# Fitting a helical minibinder to Arcobacter phospholipase D

A surface that mixes hydrocarbon with charge poses two problems at once: a binder must cover the nonpolar groups while leaving the charged ones with water or a suitable partner. This site on phospholipase D from Arcobacter combines a greasy N-terminal helix, a short loop, and a helix whose leucines lie among polar and charged side chains.

The target sequence, which may be one domain of the enzyme, is: MSKIFLVLFLLFSSSFASSKIYFLPKDAKIASEKIVLLIDNAKSSIDISMYNLSYNKLIDSLKRASKRGVIISLYLDKSKFKKSDKINNLVKNNGIKYKVLEKKNHLKLALFDKSIAVFGSANWTKESFGDNLEIIYMTDEHKDINQINEIFNSLEKNY

The starting binder, with 65 residues and two helices, is: DEEDAREIAELVREIREILRDFILLARSIASRGGGGPSDDDRELMSRLMSELIEALAKLFEVLAR

This is the structural model for those sequences.
């Protein structure tokens, strides 16, 4: 098979999955911008389980997605929900579905259109992106997505 | 050869991701409804272009050997 034919075949194939690790704070700018791209391009749903959510860039993009009619479901930590004016304002004023979990929710996990996932050690806060050593993993690998969909189903049903 | 095929596959995957990111960025700018690209958008465009040029150069090198 010629190298050129291989390039053309692979370029137009829809079968490739991708995964990438971002190391913060080094990659903070590109990682936050990639999350904004995912939110702004979501077509149907965004599921998020997040311990601490205060990064205005990401919050503003969630508000835009809700205005476009994207169904956003947040799974929140009880103690942070009680203390955070930003989280309360976001869910009360923007048509965003939410559930406050009884068990401590230390996840940092998002799923876009049931098909692309972002997770790792970083809360969605300026501190986690700019000041802390963190990793963020972004993937559309089918095996991972299936497991992450099951996690969100469990958060909804069992917690 | 198998080593070239593996390298081609990785480079093509990278190029597809970069092109997808350009499309997502254009849609993101449009979705915000004002003023065109921000400074952050222009920096991301420049980074994506640099990555694309580098990936294409590597791909052409593999195709030539």
């Amino acid at each position: 098979m010629s190298k050129i034919f291989l390039v053309l075949f692979l370029l137009f194939s829809s079968s490739f999955a991708s995964s990438k690790i971002y190391f913060l704070p080094k990659d903070a700018k590109i990682a936050s911008e990639k999350i904004v791209l995912l939110i702004d391009n979501a077509k149907s749903s965004i599921d998020i389980s997040m311990y601490n959510l205060s990064y205005n860039k990401l919050i503003d993009s969630l508000k835009r997605a809700s205005k476009r009619g994207v169904i956003i479901s947040l799974y929140l930590d009880k103690s942070k929900f009680k203390k955070s004016d930003k989280i309360n304002n976001l869910v009360k004023n923007n048509g965003i579905k939410y559930k406050v979990l009884e068990k401590k929710n230390h996840l940092k996990l998002a799923l876009f259109d049931k098909s692309i996932a972002v997770f790792g050690s970083a809360n969605w806060t300026k501190e986690s992106f700019g000041d802390n050593l963190e990793i963020i993993y972004m993937t559309d690998e089918h095996k991972d997505i299936n497991q992450i969909n099951e996690i969100f189903n469990s958060l909804e049903k069992n917690y | 050869d198998e080593e070239d095929a593996r390298e081609i596959a990785e480079l093509v995957r990278e190029i597809r991701e970069i092109l997808r990111d350009f499309i997502l960025l254009a849609r993101s700018i449009a979705s915000r409804g004002g003023g065109g690209p921000s400074d952050d958008d222009r920096e991301l465009m420049s980074r994506l272009m640099s990555e694309l040029i580098e990936a294409l150069a590597k791909l052409f090198e593999v195709l030539a050997r």

All structures and outcomes here are computational predictions, and none has been tested in the laboratory. Each variant is compared with the reference, the best design so far, which is initially the starting binder. Changes are always made in the binder, and target residues are identified as such.

## The loop and the flanking charges

Variant 1 combines R13Y and R32Y in the binder's first helix. R13 rests against target F16, while R32 forms a salt bridge with target D40 and lies against target R64. Predicted affinity decreases. The tyrosines preserve the packing on target F16 and R64, but a neutral ring cannot supply the salt bridge, a plausible part of the cost.

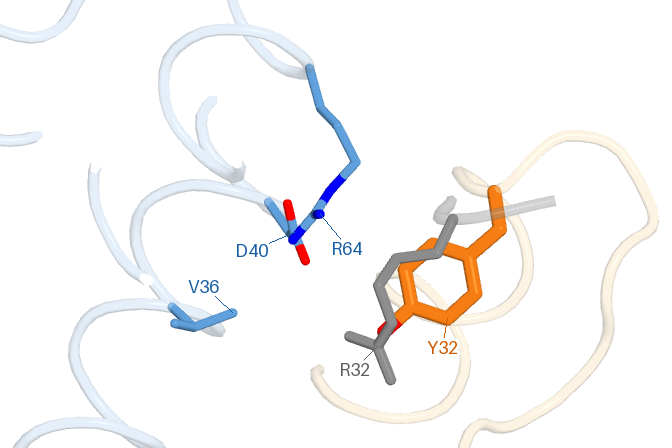
R32Y near target V36, D40 and R64, with the old side chain gray, the new one orange and target residues blue. Here and below, any dashes link polar atoms that lie close in one sampled model; the text counts only contacts that most of the models share.

Variant 2 carries R16P and D21Y. R16 touches target L11 and hydrogen-bonds to the backbone of target S13; D21 pairs with target K34. Predicted affinity is essentially unchanged, and the reference stays. Proline makes no lasting contact, whereas tyrosine lies against target K34 and L38. The added packing may offset the lost polar interactions.

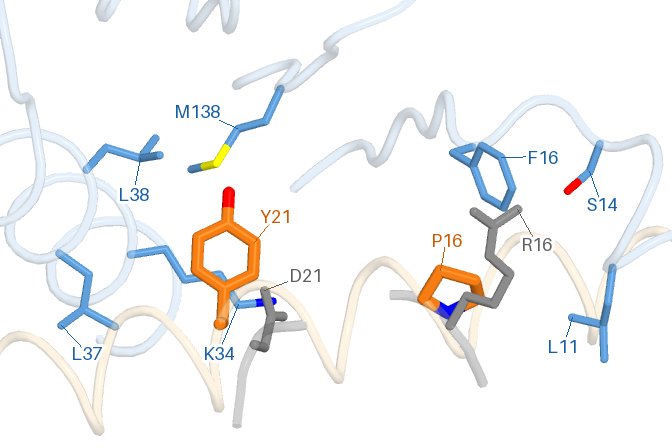
R16P and D21Y with target L11, S14, F16, K34, L37, L38 and M138.

In variant 3, D21E and E43Q alter the salt-bridge partners of target K34 and K29, respectively. Predicted affinity decreases sharply. The binder can no longer be placed reliably, so there are no contacts to explain why such chemically modest changes cost so much.

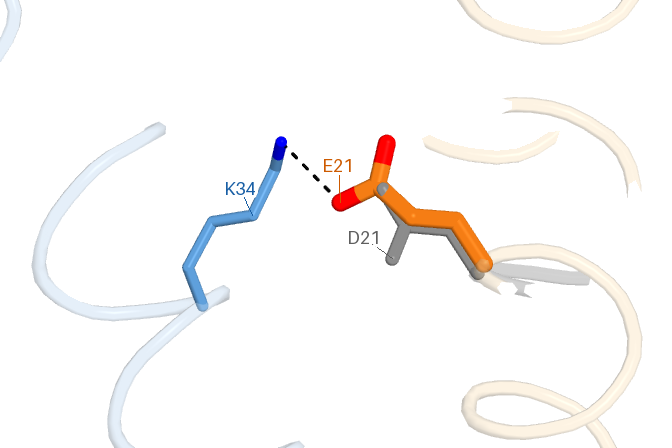
D21E beside target K34.

Variant 4 turns two acids into amides, D4N and D40N. D4 pairs with target K3, and binder D40, in the second helix, pairs with target K29 and K57 while lying near target E33. The result is a decrease in predicted affinity. Both asparagines only graze these neighbours, suggesting that negative charge is useful at one or both positions.

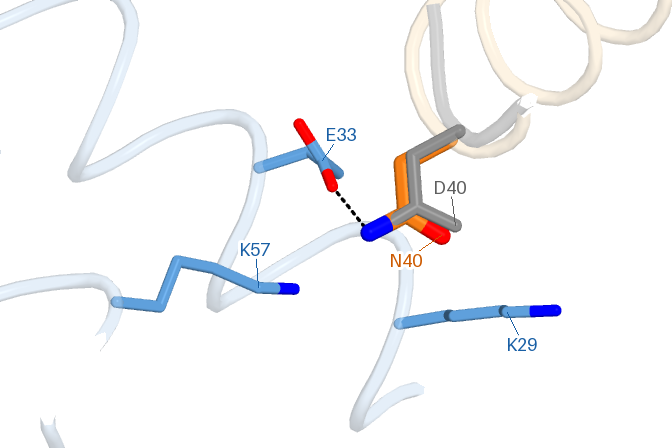
Binder D40N with target K29, E33 and K57.

Variant 5 pairs E43Q, again opposite target K29, with L59M, where leucine touches target V7. Predicted affinity holds about level, and neither change is kept. Glutamine hydrogen-bonds to target K29, and methionine maintains the nonpolar contact. Since E43Q is tolerated here, D21E becomes the likelier culprit in variant 3. Tyrosine is accepted at position 21, so the trouble may be a displaced charge more than added size.

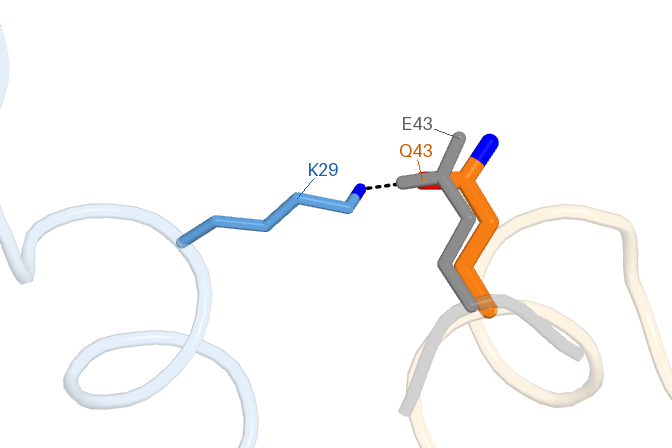
E43Q beside target K29.

## The helical face around target L37

Variant 6 introduces R27K and L44K. R27 lies against target N41, near the like charge of target K43, and L44 contacts target E33 and L37. There is a large decrease in predicted affinity, with no dependable binding arrangement. R27K conserves charge, so the more suspect change is L44K, which brings an ammonium group to a leucine contact where it would be costly to bury.

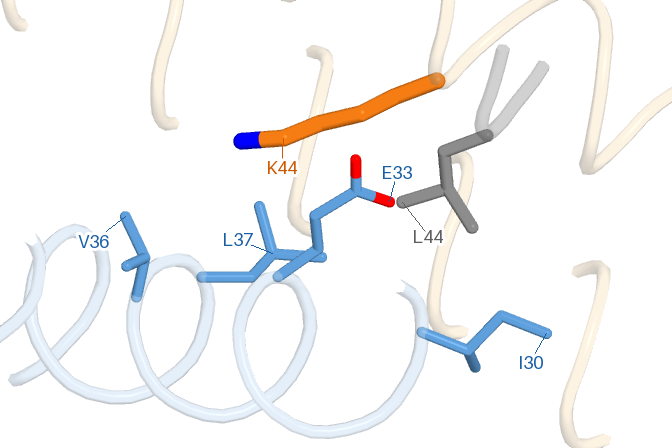
L44K among target I30, E33, V36 and L37.

Variant 7 makes L25V, shortening a side chain that touches target L37, and R32L, replacing the partner of target D40. Predicted affinity decreases steeply, and the binder's position becomes uncertain. Reduced nonpolar reach and a missing salt bridge could both contribute.

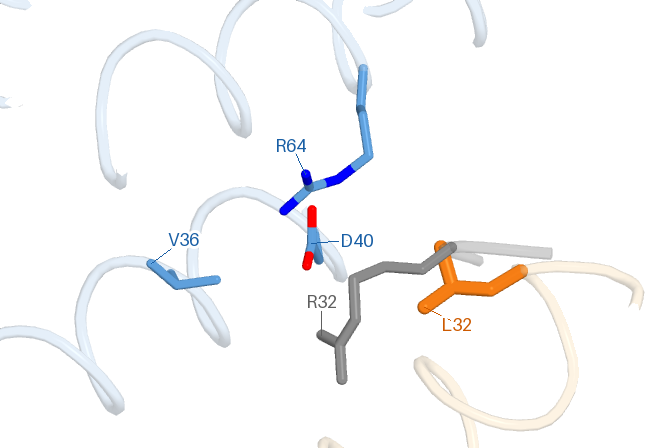
R32L with target V36, D40 and R64.

Variant 8 contains R13V and L24T. R13 contacts target F16, while L24 covers target L37 and N41 and hydrogen-bonds to the latter through its backbone. A large decrease in predicted affinity follows, leaving no well-defined complex. Both replacements are short and branched at the beta carbon, so they may reach the target poorly and also destabilize the helix.

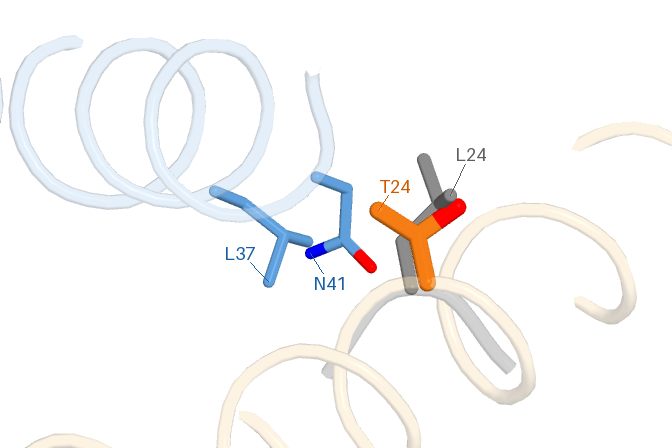
L24T opposite target L37 and N41.

In variant 9 the changes are R20K and S28K. R20 only brushes target S18 and D140, whereas S28 hydrogen-bonds to target D40. Predicted affinity decreases greatly, and no trustworthy placement emerges. Lysine might seem a natural partner for aspartate, but a space that suits serine may be too tight for it. R20K could share the blame.

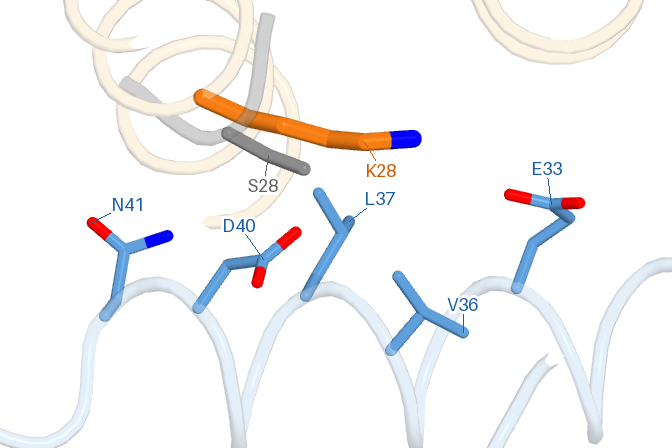
S28K with target E33, V36, L37, D40 and N41.

Variant 10 joins R20H, at that lightly engaged position, to R32Y, at the salt bridge with target D40. Predicted affinity decreases. Histidine finds no steady partner, tyrosine retains only the packing on target R64, and binder E17 loses contact with target S18. That both R32Y variants fall behind supports a role for the salt bridge, although neither isolates it.

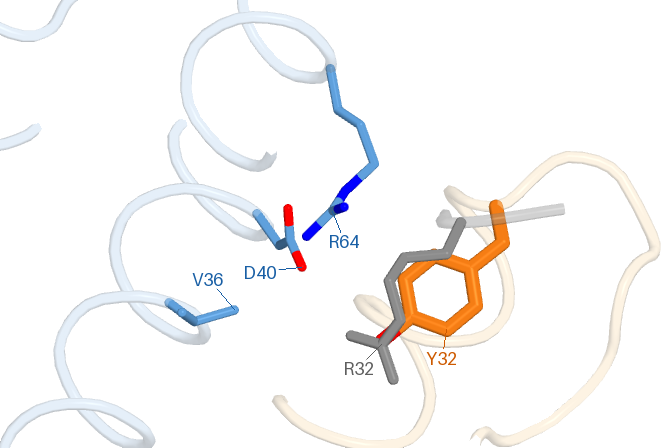
R32Y beside target V36, D40 and R64.

Variant 11 combines R20T, near target S18 and D140, with L24H, on target L37 and N41. This pair decreases predicted affinity. Threonine makes no persistent contact, but histidine keeps all of leucine's partners, so the contacts offer little explanation. A polar ring may be a poorer cover for target L37, or arginine may matter more than its light touch suggests.

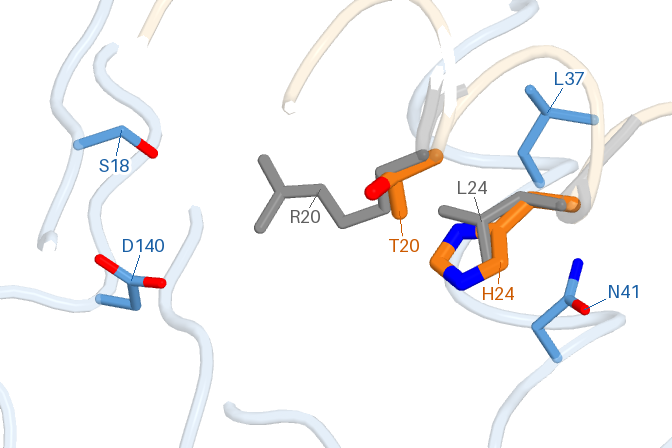
L24H and R20T with target S18, L37, N41 and D140.

Variant 12 carries L24M and L44F. The two leucines meet target L37 from different binder helices, with L24 also touching target N41 and L44 touching target E33. Predicted affinity increases, and this variant becomes the reference. Those contacts survive, while methionine extends to target L38 and phenylalanine to target I30. Broader nonpolar coverage probably outweighs the loss of binder E17's hydrogen bond to target S18, though the gain cannot be assigned to either change alone.

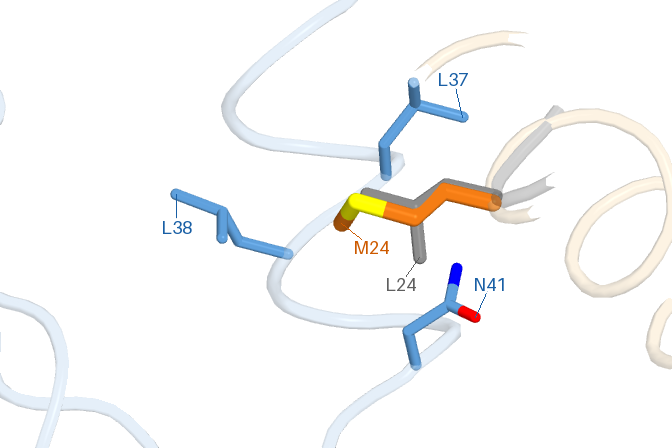
L24M against target L37, L38 and N41.

## The borders of the helical face

Variant 13 adds S28W and S31H. S28 hydrogen-bonds to target D40, and S31 sits just within reach of target D40, R64 and R68. Predicted affinity decreases sharply, and the model cannot settle on a bound orientation. Two rings a helical turn apart may crowd the interface. Together with S28K, this suggests that position 28 has little spare room.

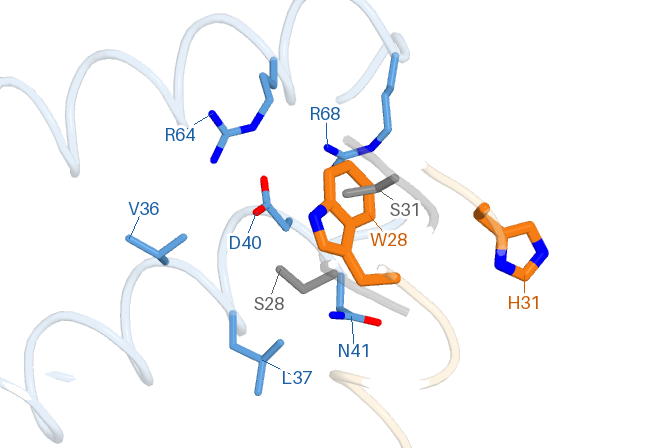
S28W and S31H with target V36, L37, D40, N41, R64 and R68.

Variant 14 makes R13K, at the contact with target F16, and S31V, at the same loosely engaged serine. Predicted affinity increases, so both changes join M24 and F44 in the reference. Lysine keeps the contact with target F16, adds target S18 and hydrogen-bonds to the backbone of target A17. Valine settles against target D40 and R68, and binder R20 gains a salt bridge with target D140. A closer fit at either border could account for the gain.

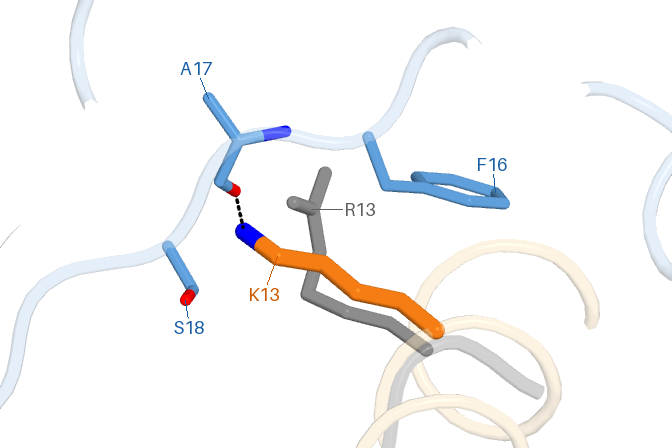
R13K beside target F16, A17 and S18.

## The N-terminal helix and the polar rim

Variant 15 combines R32M, opposite target D40 and R64, with L63E, where leucine lies on target K3 and V7. The decrease in predicted affinity is large. Methionine still touches target R64 but forms no salt bridge, and binder V31 loses contact with target D40. Glutamate leaves leucine's partners for target I4. Placing a carboxylate on this greasy helix probably compounds the loss of the ion pair.

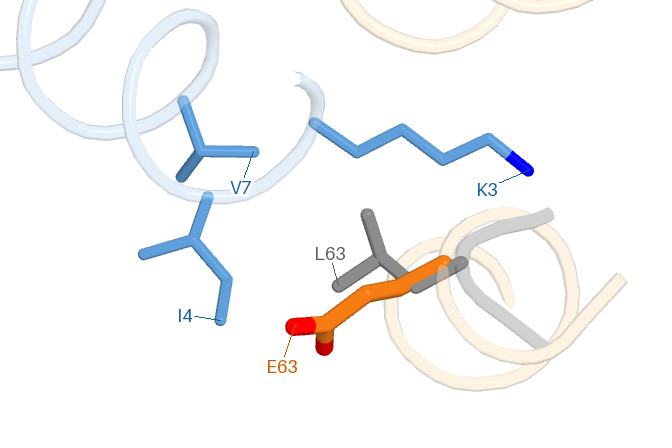
L63E with target K3, I4 and V7.

Variant 16 introduces I8L and L25R. I8 contacts target K3, L6 and V7, and L25 contacts target L37. Predicted affinity decreases greatly. L8 keeps the same partners, and R25 even adds a salt bridge with target E33. However, binder F44 loses target I30, and R32 loses its pairing with target D40. The arginine seems the likelier cause, showing how a new ion pair may come at the expense of neighbouring contacts.

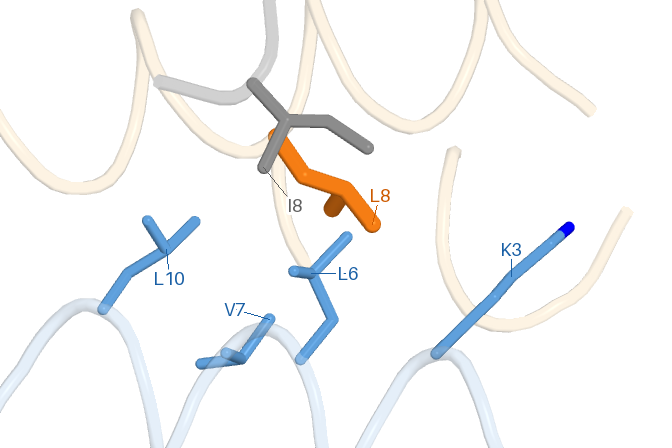
I8L among target K3, L6, V7 and L10.

In variant 17, A5F enlarges a residue that scarcely reaches target L6, and R32D reverses the charge facing target D40 and R64. Predicted affinity decreases. Phenylalanine covers target K3 and L6, while aspartate pairs with target R64; elsewhere, binder D40 loses its salt bridge with target K29. The new pairing appears not to replace the original one, perhaps because the carboxylate must also sit near target D40, although a cost from A5F cannot be excluded.

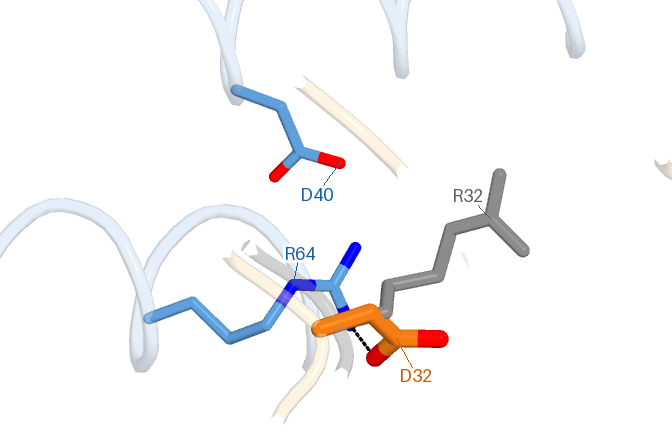
R32D with target D40 and R64.

Variant 18 carries R27N and D40E. R27 rests on target N41, and binder D40 pairs with target K29. An increase in predicted affinity makes this the new reference. Asparagine adds a hydrogen bond to target N41 and removes a positive charge from the vicinity of target K43. Glutamate preserves the negative charge but has no stable target contact, and binder R20 loses its pairing with target D140. The amide contact is the most visible explanation, but the two changes are not tested separately.

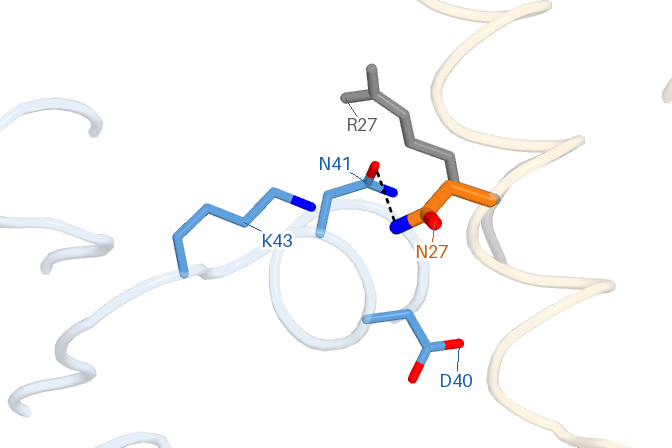
R27N near target D40, N41 and K43.

Variant 19 makes R16K and L59R. In the reference, R16 hydrogen-bonds to the backbone of target L10 and S13 and lies against target L11 and F16; L59 touches target V7. Predicted affinity decreases. Lysine bonds instead to the backbone of target L11 and S14, R59 finds no steady partner, and binder L63 loses target K3 and V7. Because even proline at position 16 is tolerated in variant 2, disrupted nonpolar packing around position 59 is the more likely reason.

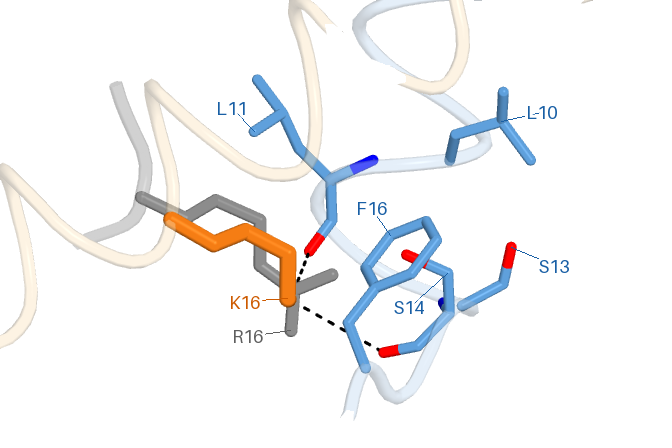
R16K with target L10, L11, S13, S14 and F16.

## The interface as a whole

The best design is variant 18, which accumulates R13K, L24M, R27N, S31V, D40E and L44F. Its predicted affinity is far above that of the starting binder, and its interface is modelled with confidence.

Its sequence is: DEEDAREIAELVKEIREILRDFIMLANSIAVRGGGGPSDEDREFMSRLMSELIEALAKLFEVLAR

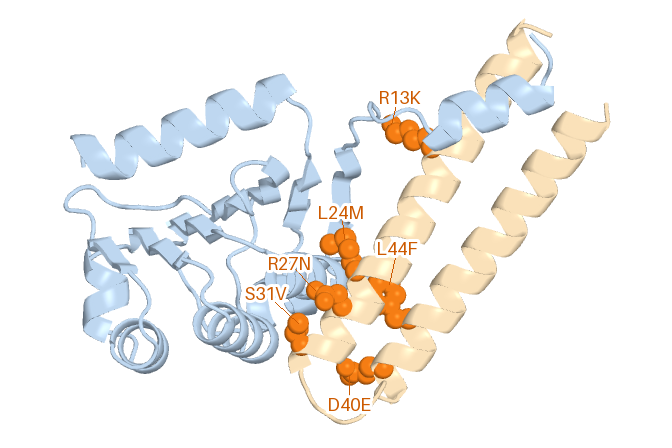
The final complex, with the target pale blue, the binder pale orange and side chains that differ from the start as orange spheres.

Because the changes come in pairs, preferences at single positions remain inferences. The predictions favor a nonpolar centre, with binder M24, L25 and F44 surrounding target L37 and extending to target I30 and L38. A second nonpolar group, binder I8, V12, L59 and L63, covers the target's N-terminal helix, with D4 pairing with target K3.

Around these patches, the predictions favor side chains of suitable reach: binder K13 and R16 for backbone hydrogen bonds in and beside the target loop, and N27 for target N41. Target D40 is best met by a small hydrogen-bonding residue at 28, a compact nonpolar one at 31 and arginine at 32. The changes to avoid, on this computed evidence, are charges at binder positions 25, 44, 59 and 63, polar replacements at 24, bulk at 28, probably glutamate at 21, and loss of the arginines at 32 and, less clearly, 20.